Side-chain swaps in a nanobody against a Planctomycetota histidine kinase

The target is a histidine kinase from a Planctomycetota bacterium, possibly a single domain of it.

Target sequence: MIRVSHIIANRARPFILDATMSIAEASRFLRKHHVGGAPVTADGRLVGFCSERDIVYRLVGDGRDPDKTVVAEIMSTNVITASPGETALECEDKMREAHVRHLPILEDGEVVACISLRNVLKSELAEYKLEVDCLTDYIRGA

Starting nanobody, numbered sequentially along the chain: EVQLVESGGGVVQPGGSLRLSCVASRISSRLGRMAWYRQTPGNQRDWLATITDNDITVYADSVKGRFTVSRDNAKNTVYLQMNSLRPEDTALYYCRDLELGYWGQGTLVTVSS

A model of the two together, with the target as the first chain:
């Protein structure tokens, strides 16, 4: 059973957007850091999540100007989160039920990481591969 | 189809206060994410504040500390409390449903001595 704490063990600080940042700035930030979305804070508090999907649907789809639109106008605000003690499977279920691909990780009220569905699936695949290798070695030894 | 109506605009002296209301009708569910904007002639609408589903508020720097957004879900109403008003706050004020993109028709605020 993989826990979130294991998935995030060696990660640098999470990439976080400010709610008053323009979408042009936010888009460059997402591209620079190769992430599909990021948690959004205002005054040090988690206030939302801004993803590539939000930009496509609520900025581009609405014909909004990226230089004159701020993250707080288009961000998702029903933000589902997890803690380091939760399992990869629990996080996968949360993301599926909420129809989101990213999950901010909170510890003591602070955003300490953000995991993606891809991160979770890669961790699960790596664990299954290890189990298969261990079973294969056992069978050969028997 | 959501229908948004702003009210509470008027003429006020500098330093004064006004409270704007935005009443939503014909909603199939509770109010979601809402925002306030303002517009001066010849300019695009400027974002002022957002209130989330769980009542977290975010403000533009130009109004932080002077304006407060709140809601009353029983009345499907969002409020903008405007304090310490300045002549540059003179504008047409709009609310917006951020989930569906609907706008109200606006309410005029004039700050003059």
């Amino acid at each position: 059973m993989i826990r979130v704490s294991h998935i995030i063990a060696n990660r640098a600080r999470p990439f976080i957007l400010d709610a008053t940042m323009s979408i042009a700035e936010a888009s460059r930030f997402l591209r620079k850091h190769h992430v599909g979305g990021a948690p959004v804070t205002a005054d040090g508090r988690l206030v939302g999540f801004c993803s590539e999907r939000d930009i496509v649907y609520r900025l581009v789809g609405d014909g909004r100007d990226p230089d004159k639109t701020v993250v707080a106008e288009i961000m998702s605000t029903n933000v589902i989160t997890a803690s380091p003690g939760e399992t990869a499977l629990e996080c996968e279920d949360k993301m599926r039920e909420a129809h989101v691909r990213h999950l901010p990780i909170l510890e003591d009220g602070e955003v300490v990481a953000c995991i993606s569905l891809r991160n979770v699936l890669k961790s699960e695949l790596a664990e299954y591969k290890l189990e298969v290798d261990c079973l294969t070695d056992y069978i050969r030894g028997a | 189809e959501v229908q948004l109506v702003e009210s509470g605009g008027g003429v006020v002296q500098p330093g004064g206060s006004l409270r704007l209301s935005c009443v939503a009708s014909r909603i199939s569910s509770r109010l979601g994410r809402m925002a306030w904007y303002r517009q001066t002639p010849g300019n695009q609408r400027d974002w002022l504040a957002t209130i989330t589903d769980n009542d977290i508020t975010v403000y533009a720097d130009s109004v932080k500390g002077r304006f407060t957004v709140s809601r009353d879900n029983a009345k499907n109403t969002v409020y903008l409390q405007m304090n310490s008003l300045r002549p540059e706050d003179t504008a047409l004020y709009y609310c917006r449903d951020l989930e569906l993109g609907y706008w109200g028709q606006g309410t005029l605020v004039t700050v003059s001595s």

All structures and binding outcomes here come from computed models of the complex, and none is measured.

Mutant 1. Taken on its own, R33Q appears to be binding-neutral in the prediction. In the binder's CDR1, R33 hydrogen-bonds to the backbone of target M75 and rests against T77, but it also sits near the like charge of target R58. Glutamine removes the repulsion and keeps only glancing contacts, while binder L98 settles against target E73. These changes plausibly cancel, and the starting design remains the parent sequence.

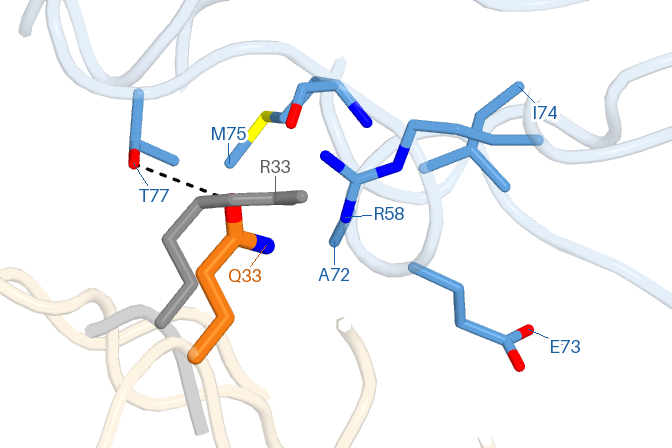
R33Q near target R58, E73, M75 and T77, with the old side chain gray, the new one orange and target residues blue. These views use one predicted model apiece and draw its polar contacts as dashes; some don't hold up in repeat predictions, and the text doesn't count them.

Mutant 2. If the binder takes on L98Y, its predicted engagement with the target will likely be impaired. L98, in CDR3, only grazes target A72 and E73, whereas tyrosine lies against E73 and hydrogen-bonds to its backbone. However, binder T50 loses its hydrogen bond to the A72 backbone, and binder V58 loses contact with A72. The local gain seems to cost a better fit elsewhere, and L98 stays.

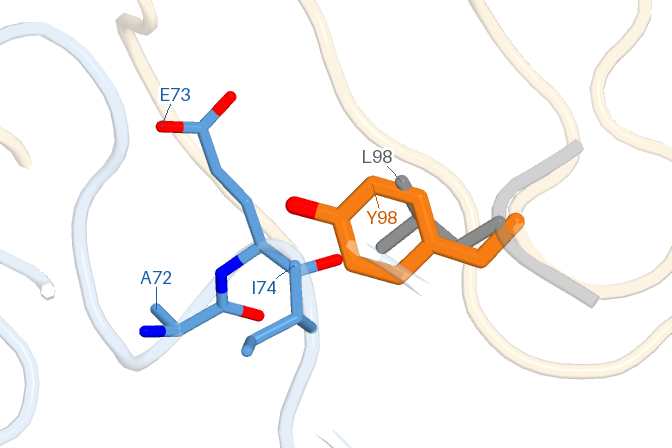
L98Y beside target A72, E73 and I74.

Mutant 3. The predicted binding outcome for Y59D, with the parent sequence as the point of comparison, is a wash. Tyrosine and aspartate at this CDR2 position both just brush target T20, so there is probably little interaction to lose. The swap is not carried forward.

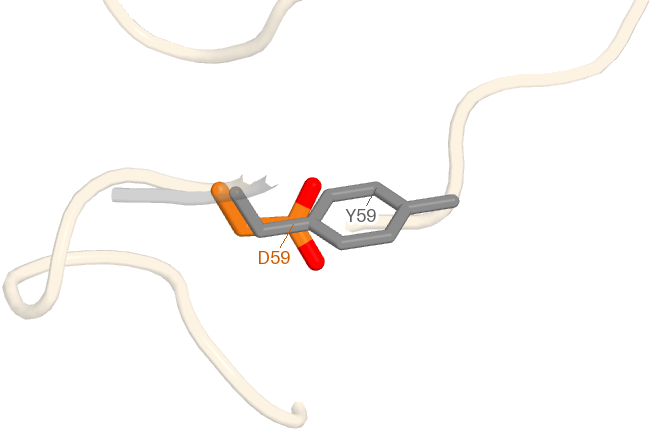
V58's neighbour in the swap Y59D, with no target residue close enough to be drawn.

Mutant 4. By itself, V58W appears to disfavor binding strongly in the model. Binder V58, in CDR2, nestles among target A19, A42, V47 and A72, a hydrophobic patch built from small side chains. With tryptophan, the complex has no reliably predicted arrangement. The indole is probably too large for this space, and valine is retained.

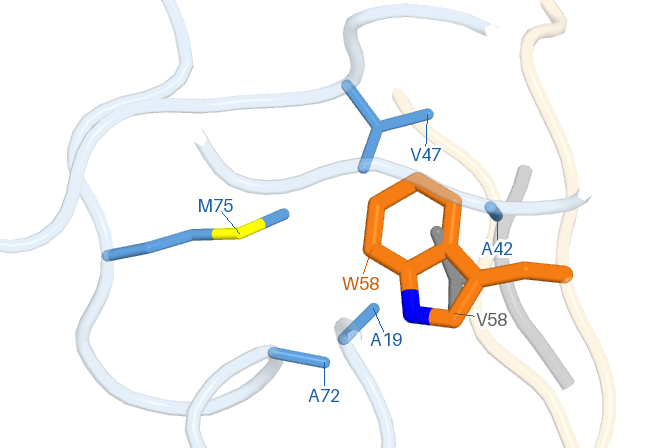
V58W among target A19, A42, V47, A72 and M75.

Mutant 5. With L98I, the binder's engagement is predicted to be impaired. Isoleucine keeps only a faint contact with target E73, and the bond from binder T50 to the target A72 backbone disappears again. Both replacements for this CDR3 leucine lose that bond, suggesting that its shape helps seat the binder. The parent sequence is unchanged.

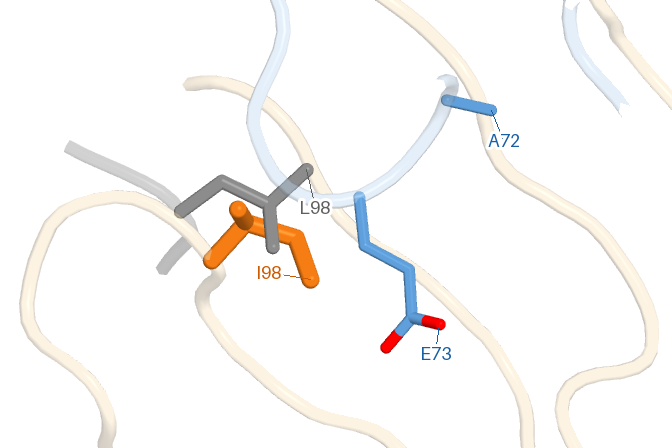
L98I next to target A72 and E73.

Mutant 6. Against the parent sequence, the computed outcome for N54D is a wash. This CDR2 residue trades a marginal contact with target T77 for an equally marginal one with N78. The added charge finds no partner on that target loop, and N54 is kept.

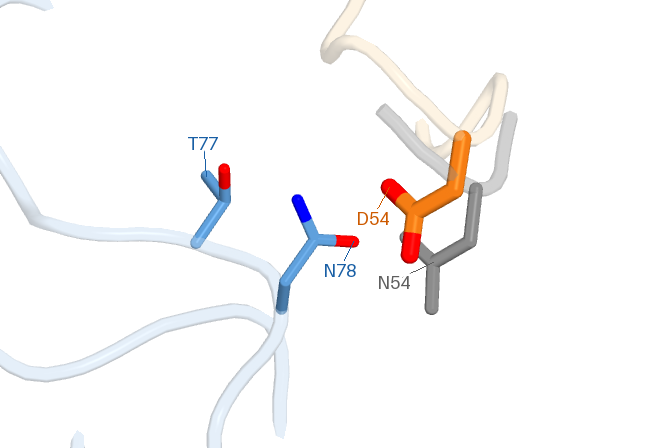
N54D near target T77 and N78.

Mutant 7. Taken alone, E99I appears to disfavor binding in the prediction. Neither glutamate nor isoleucine at this CDR3 position holds a steady contact with the target, yet the hydrogen bond between binder T50 and target A72 is lost. The effect may be indirect, through the loop's shape or charge. E99 stays.

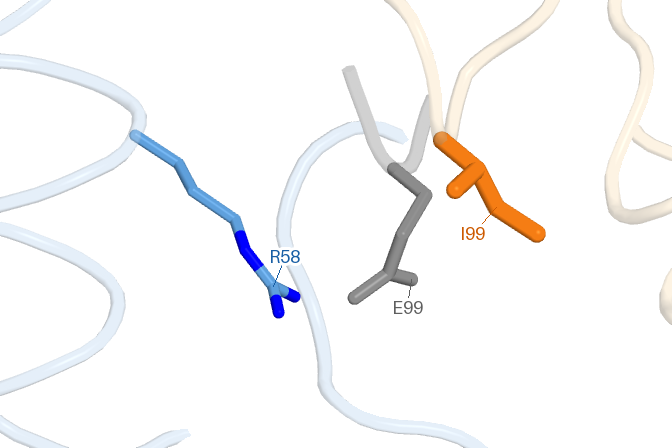
E99I with target R58.

Mutant 8. If the binder takes on T50W, its modelled engagement will likely be severely impaired. T50, in CDR2, hydrogen-bonds to the backbone of A72 in a target helix, and the tryptophan mutant yields no dependable model of the complex. Removing the hydroxyl and adding so much bulk probably prevents a close approach. The swap is dropped.

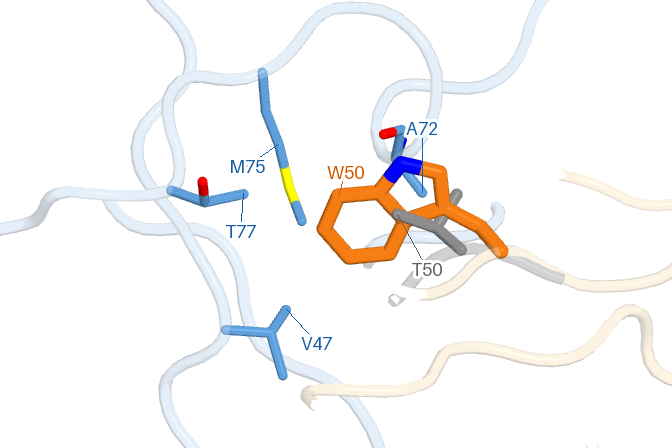
T50W amid target V47, A72, M75 and T77.

Mutant 9. The predicted outcome for R33E, relative to the parent sequence, is a large loss. Reversing this CDR1 charge could in principle turn repulsion from target R58 into attraction, but no credible binding arrangement emerges to replace arginine's contacts with target M75 and T77. Since glutamine is tolerated, the negative charge is the likely problem, perhaps because target E73 is also nearby. The parent sequence stands.

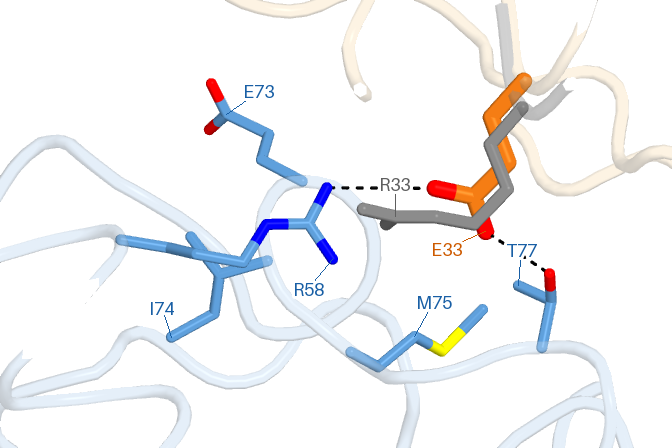
R33E near target R58, E73, M75 and T77.

Mutant 10. On its own, D53I appears to disfavor binding in the model. The CDR2 aspartate lightly touches target T77, while isoleucine makes no lasting contact. A new hydrogen bond from binder Q44 to target K68 does not compensate. These contacts leave the loss largely unexplained, and D53 remains.

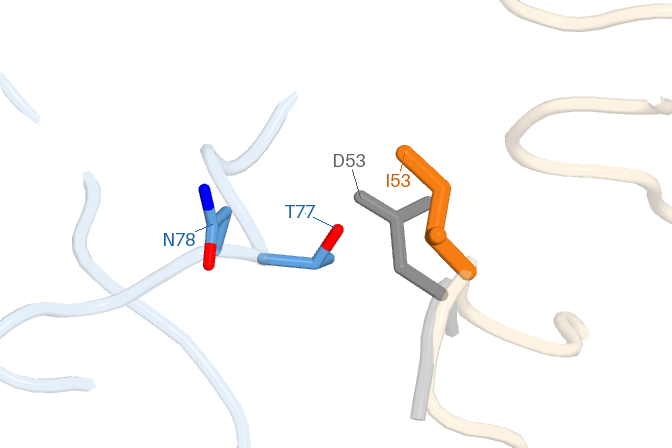
D53I near target T77 and N78.

Mutant 11. If the binder takes on R33P, its predicted engagement will likely be enhanced. Proline gives up the hydrogen bond to target M75 and only skims T77, but it escapes the repulsion from target R58. Glutamine also removes that repulsion without a net benefit, so proline's compact, rigid ring may contribute by shaping CDR1. In this background, binder D53 hydrogen-bonds to target T77. The R33P mutant becomes the parent sequence.

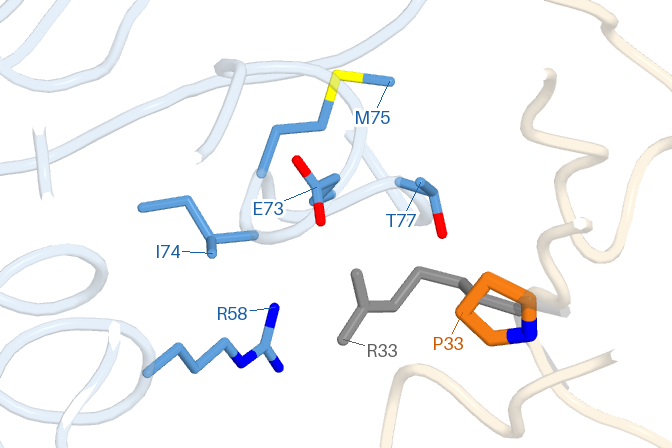
R33P near target R58, E73, M75 and T77.

Mutant 12. Compared with the new parent sequence, the computed binding outcome for T57S is a wash. The CDR2 threonine has a slight contact with target R45, and serine has no consistent one. The missing methyl group seems to matter little, and T57 is kept.

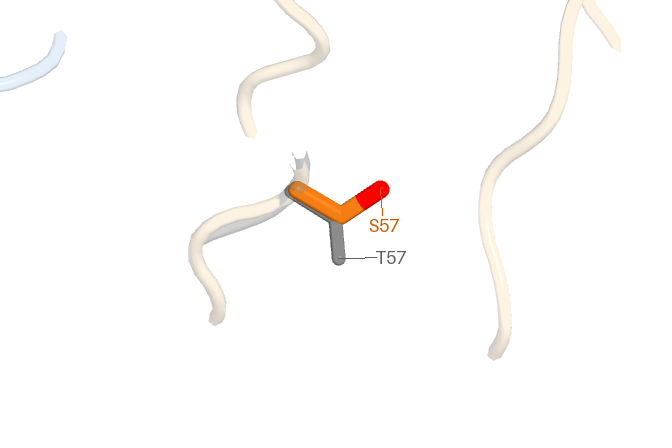
T57S, with no target residue close enough to be drawn.

Mutant 13. Taken on its own, T52I appears to disfavor binding in the prediction. T52, in CDR2, lies against target T77. Isoleucine keeps that contact and also reaches target V47, but the neighbouring binder D53 loses its hydrogen bond to T77. The larger, nonpolar side chain may shift the loop, so the swap is set aside.

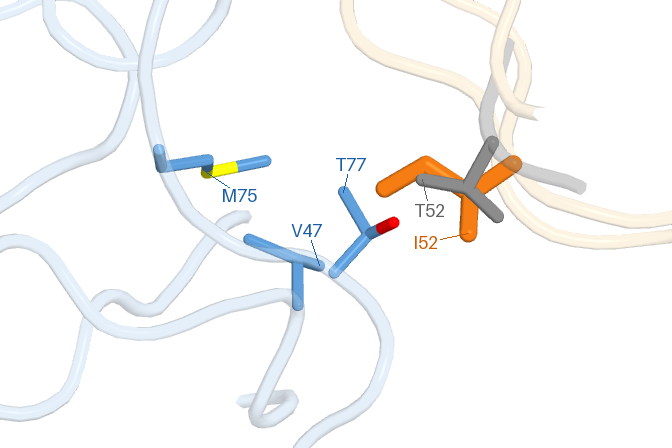
T52I beside target V47, M75 and T77.

Mutant 14. With R96Q, engagement with the target is expected to be impaired. R96, in CDR3, sits close to the like charge of target R64. Glutamine relieves this and just grazes R64, but the bond from binder D53 to target T77 is lost. Arginine may offer something that outweighs the repulsion, though these contacts do not show what. R96 stays.

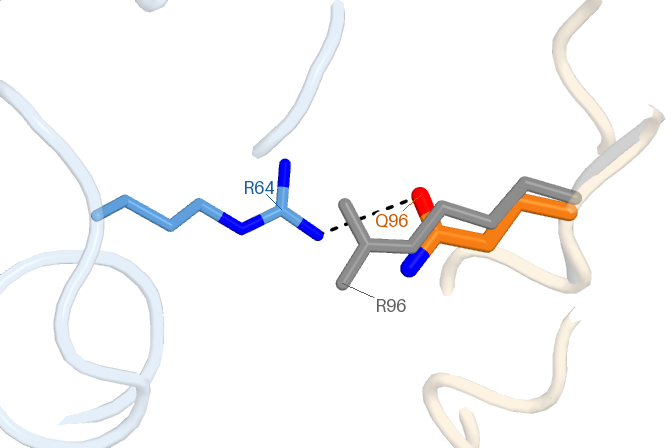
R96Q next to target R64.

Mutant 15. The predicted outcome for V58I, set against the parent sequence, is a wash. Isoleucine at this CDR2 position keeps the contacts with target A19, V47 and A72 but not with A42. The hydrophobic patch apparently accommodates one extra carbon, though not a tryptophan ring. Valine remains.

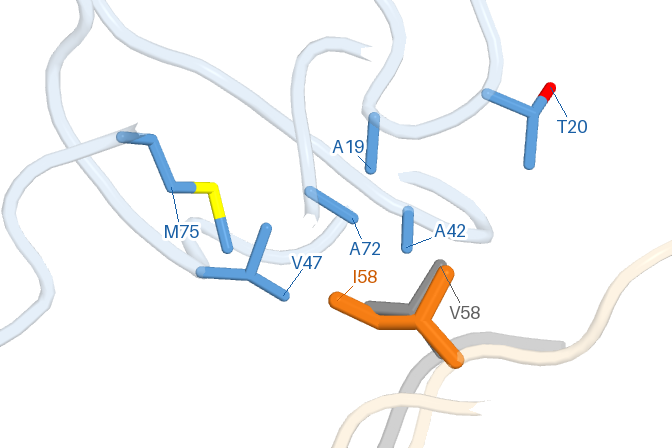
V58I among target A19, A42, V47 and A72.

Mutant 16. By itself, D53P appears to be binding-neutral in the model. Proline in CDR2 cannot make aspartate's hydrogen bond to target T77, but binder P33 now rests against that residue. The new packing may offset the lost bond, which is evidently not indispensable. The swap is not adopted.

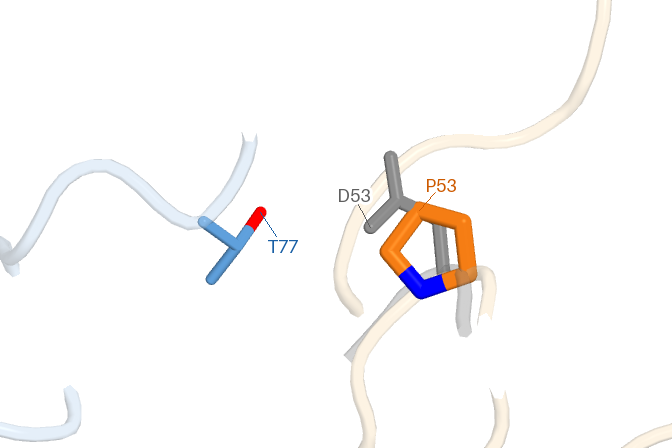
D53P beside target T77.

Mutant 17. If the binder takes on I56L, its predicted engagement will likely be enhanced. Both side chains at this CDR2 position press against V47 on a target strand, and with leucine, binder P33 also makes fuller contact with target T77. Moving the branch point away from the backbone may let the hydrophobic surfaces settle together better. R33P/I56L becomes the parent sequence.

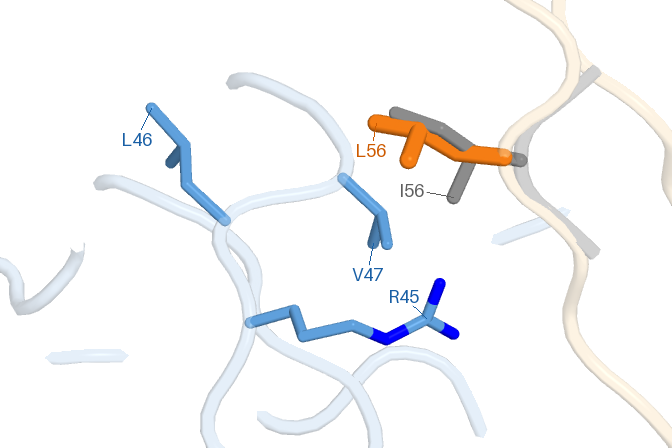
I56L against target R45, L46 and V47.

Mutant 18. With that parent sequence as the point of comparison, the computed outcome for D55S is a wash. Neither residue at this CDR2 position contacts the target steadily, which probably explains why the charge matters little. D55 is kept.

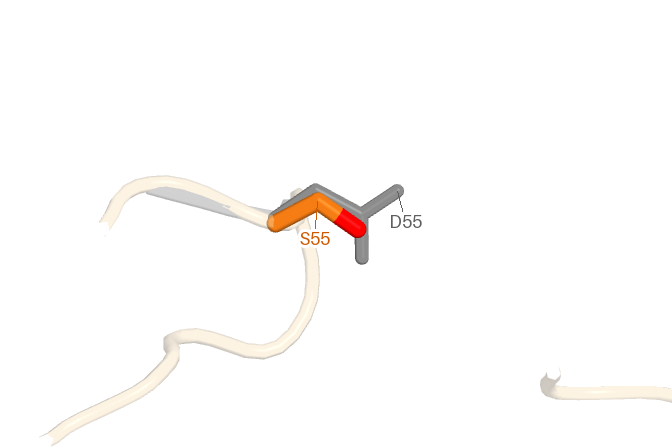
D55S, with no target residue close enough to be drawn.

The best design overall is R33P/I56L. It is predicted to bind far better than the starting nanobody, and its interface is modelled with confidence.

Final sequence: EVQLVESGGGVVQPGGSLRLSCVASRISSRLGPMAWYRQTPGNQRDWLATITDNDLTVYADSVKGRFTVSRDNAKNTVYLQMNSLRPEDTALYYCRDLELGYWGQGTLVTVSS

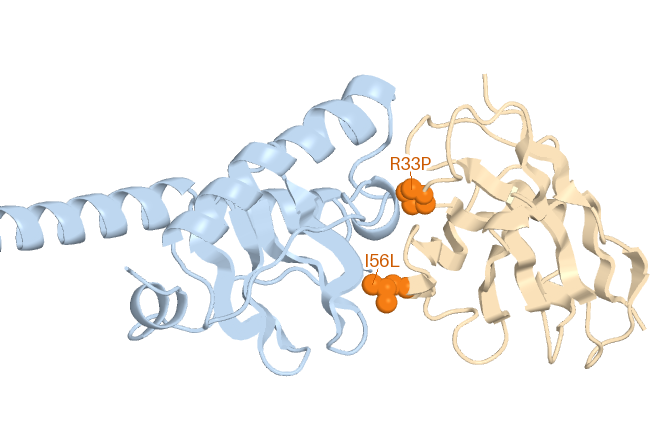
The final complex, with the target pale blue, the binder pale orange and the side chains changed from the start as orange spheres.

For this target, the predictions favor a close fit of modestly sized side chains. The hydrophobic patch of target A19, A42, V47 and A72 suits valine or isoleucine at binder position 58, with leucine at 56 against V47. Binder T50 supplies a hydrogen bond to the target A72 backbone, and losing it repeatedly accompanies weaker predicted binding. Around target T77, the favored binder residues are a compact proline at 33, threonine at 52, and aspartate or proline at 53.

The framework also carries part of the modelled interface, although no swap tests it. Binder W47 covers target T20, V70, A72 and E73, binder Y37 hydrogen-bonds to target R64 and E73, and binder K64 forms a salt bridge with target D43. In CDR3, the predictions favor keeping L98 against target E73, along with E99 and R96. That arginine pairs with target D62 in the final model, despite lying near target R64.

The swaps tried at binder positions 54, 55, 57 and 59 make little predicted difference. The predictions argue most strongly against tryptophan at 50 or 58 and glutamate at 33, and also against swaps that add a local contact while disturbing those around target A72 or T77.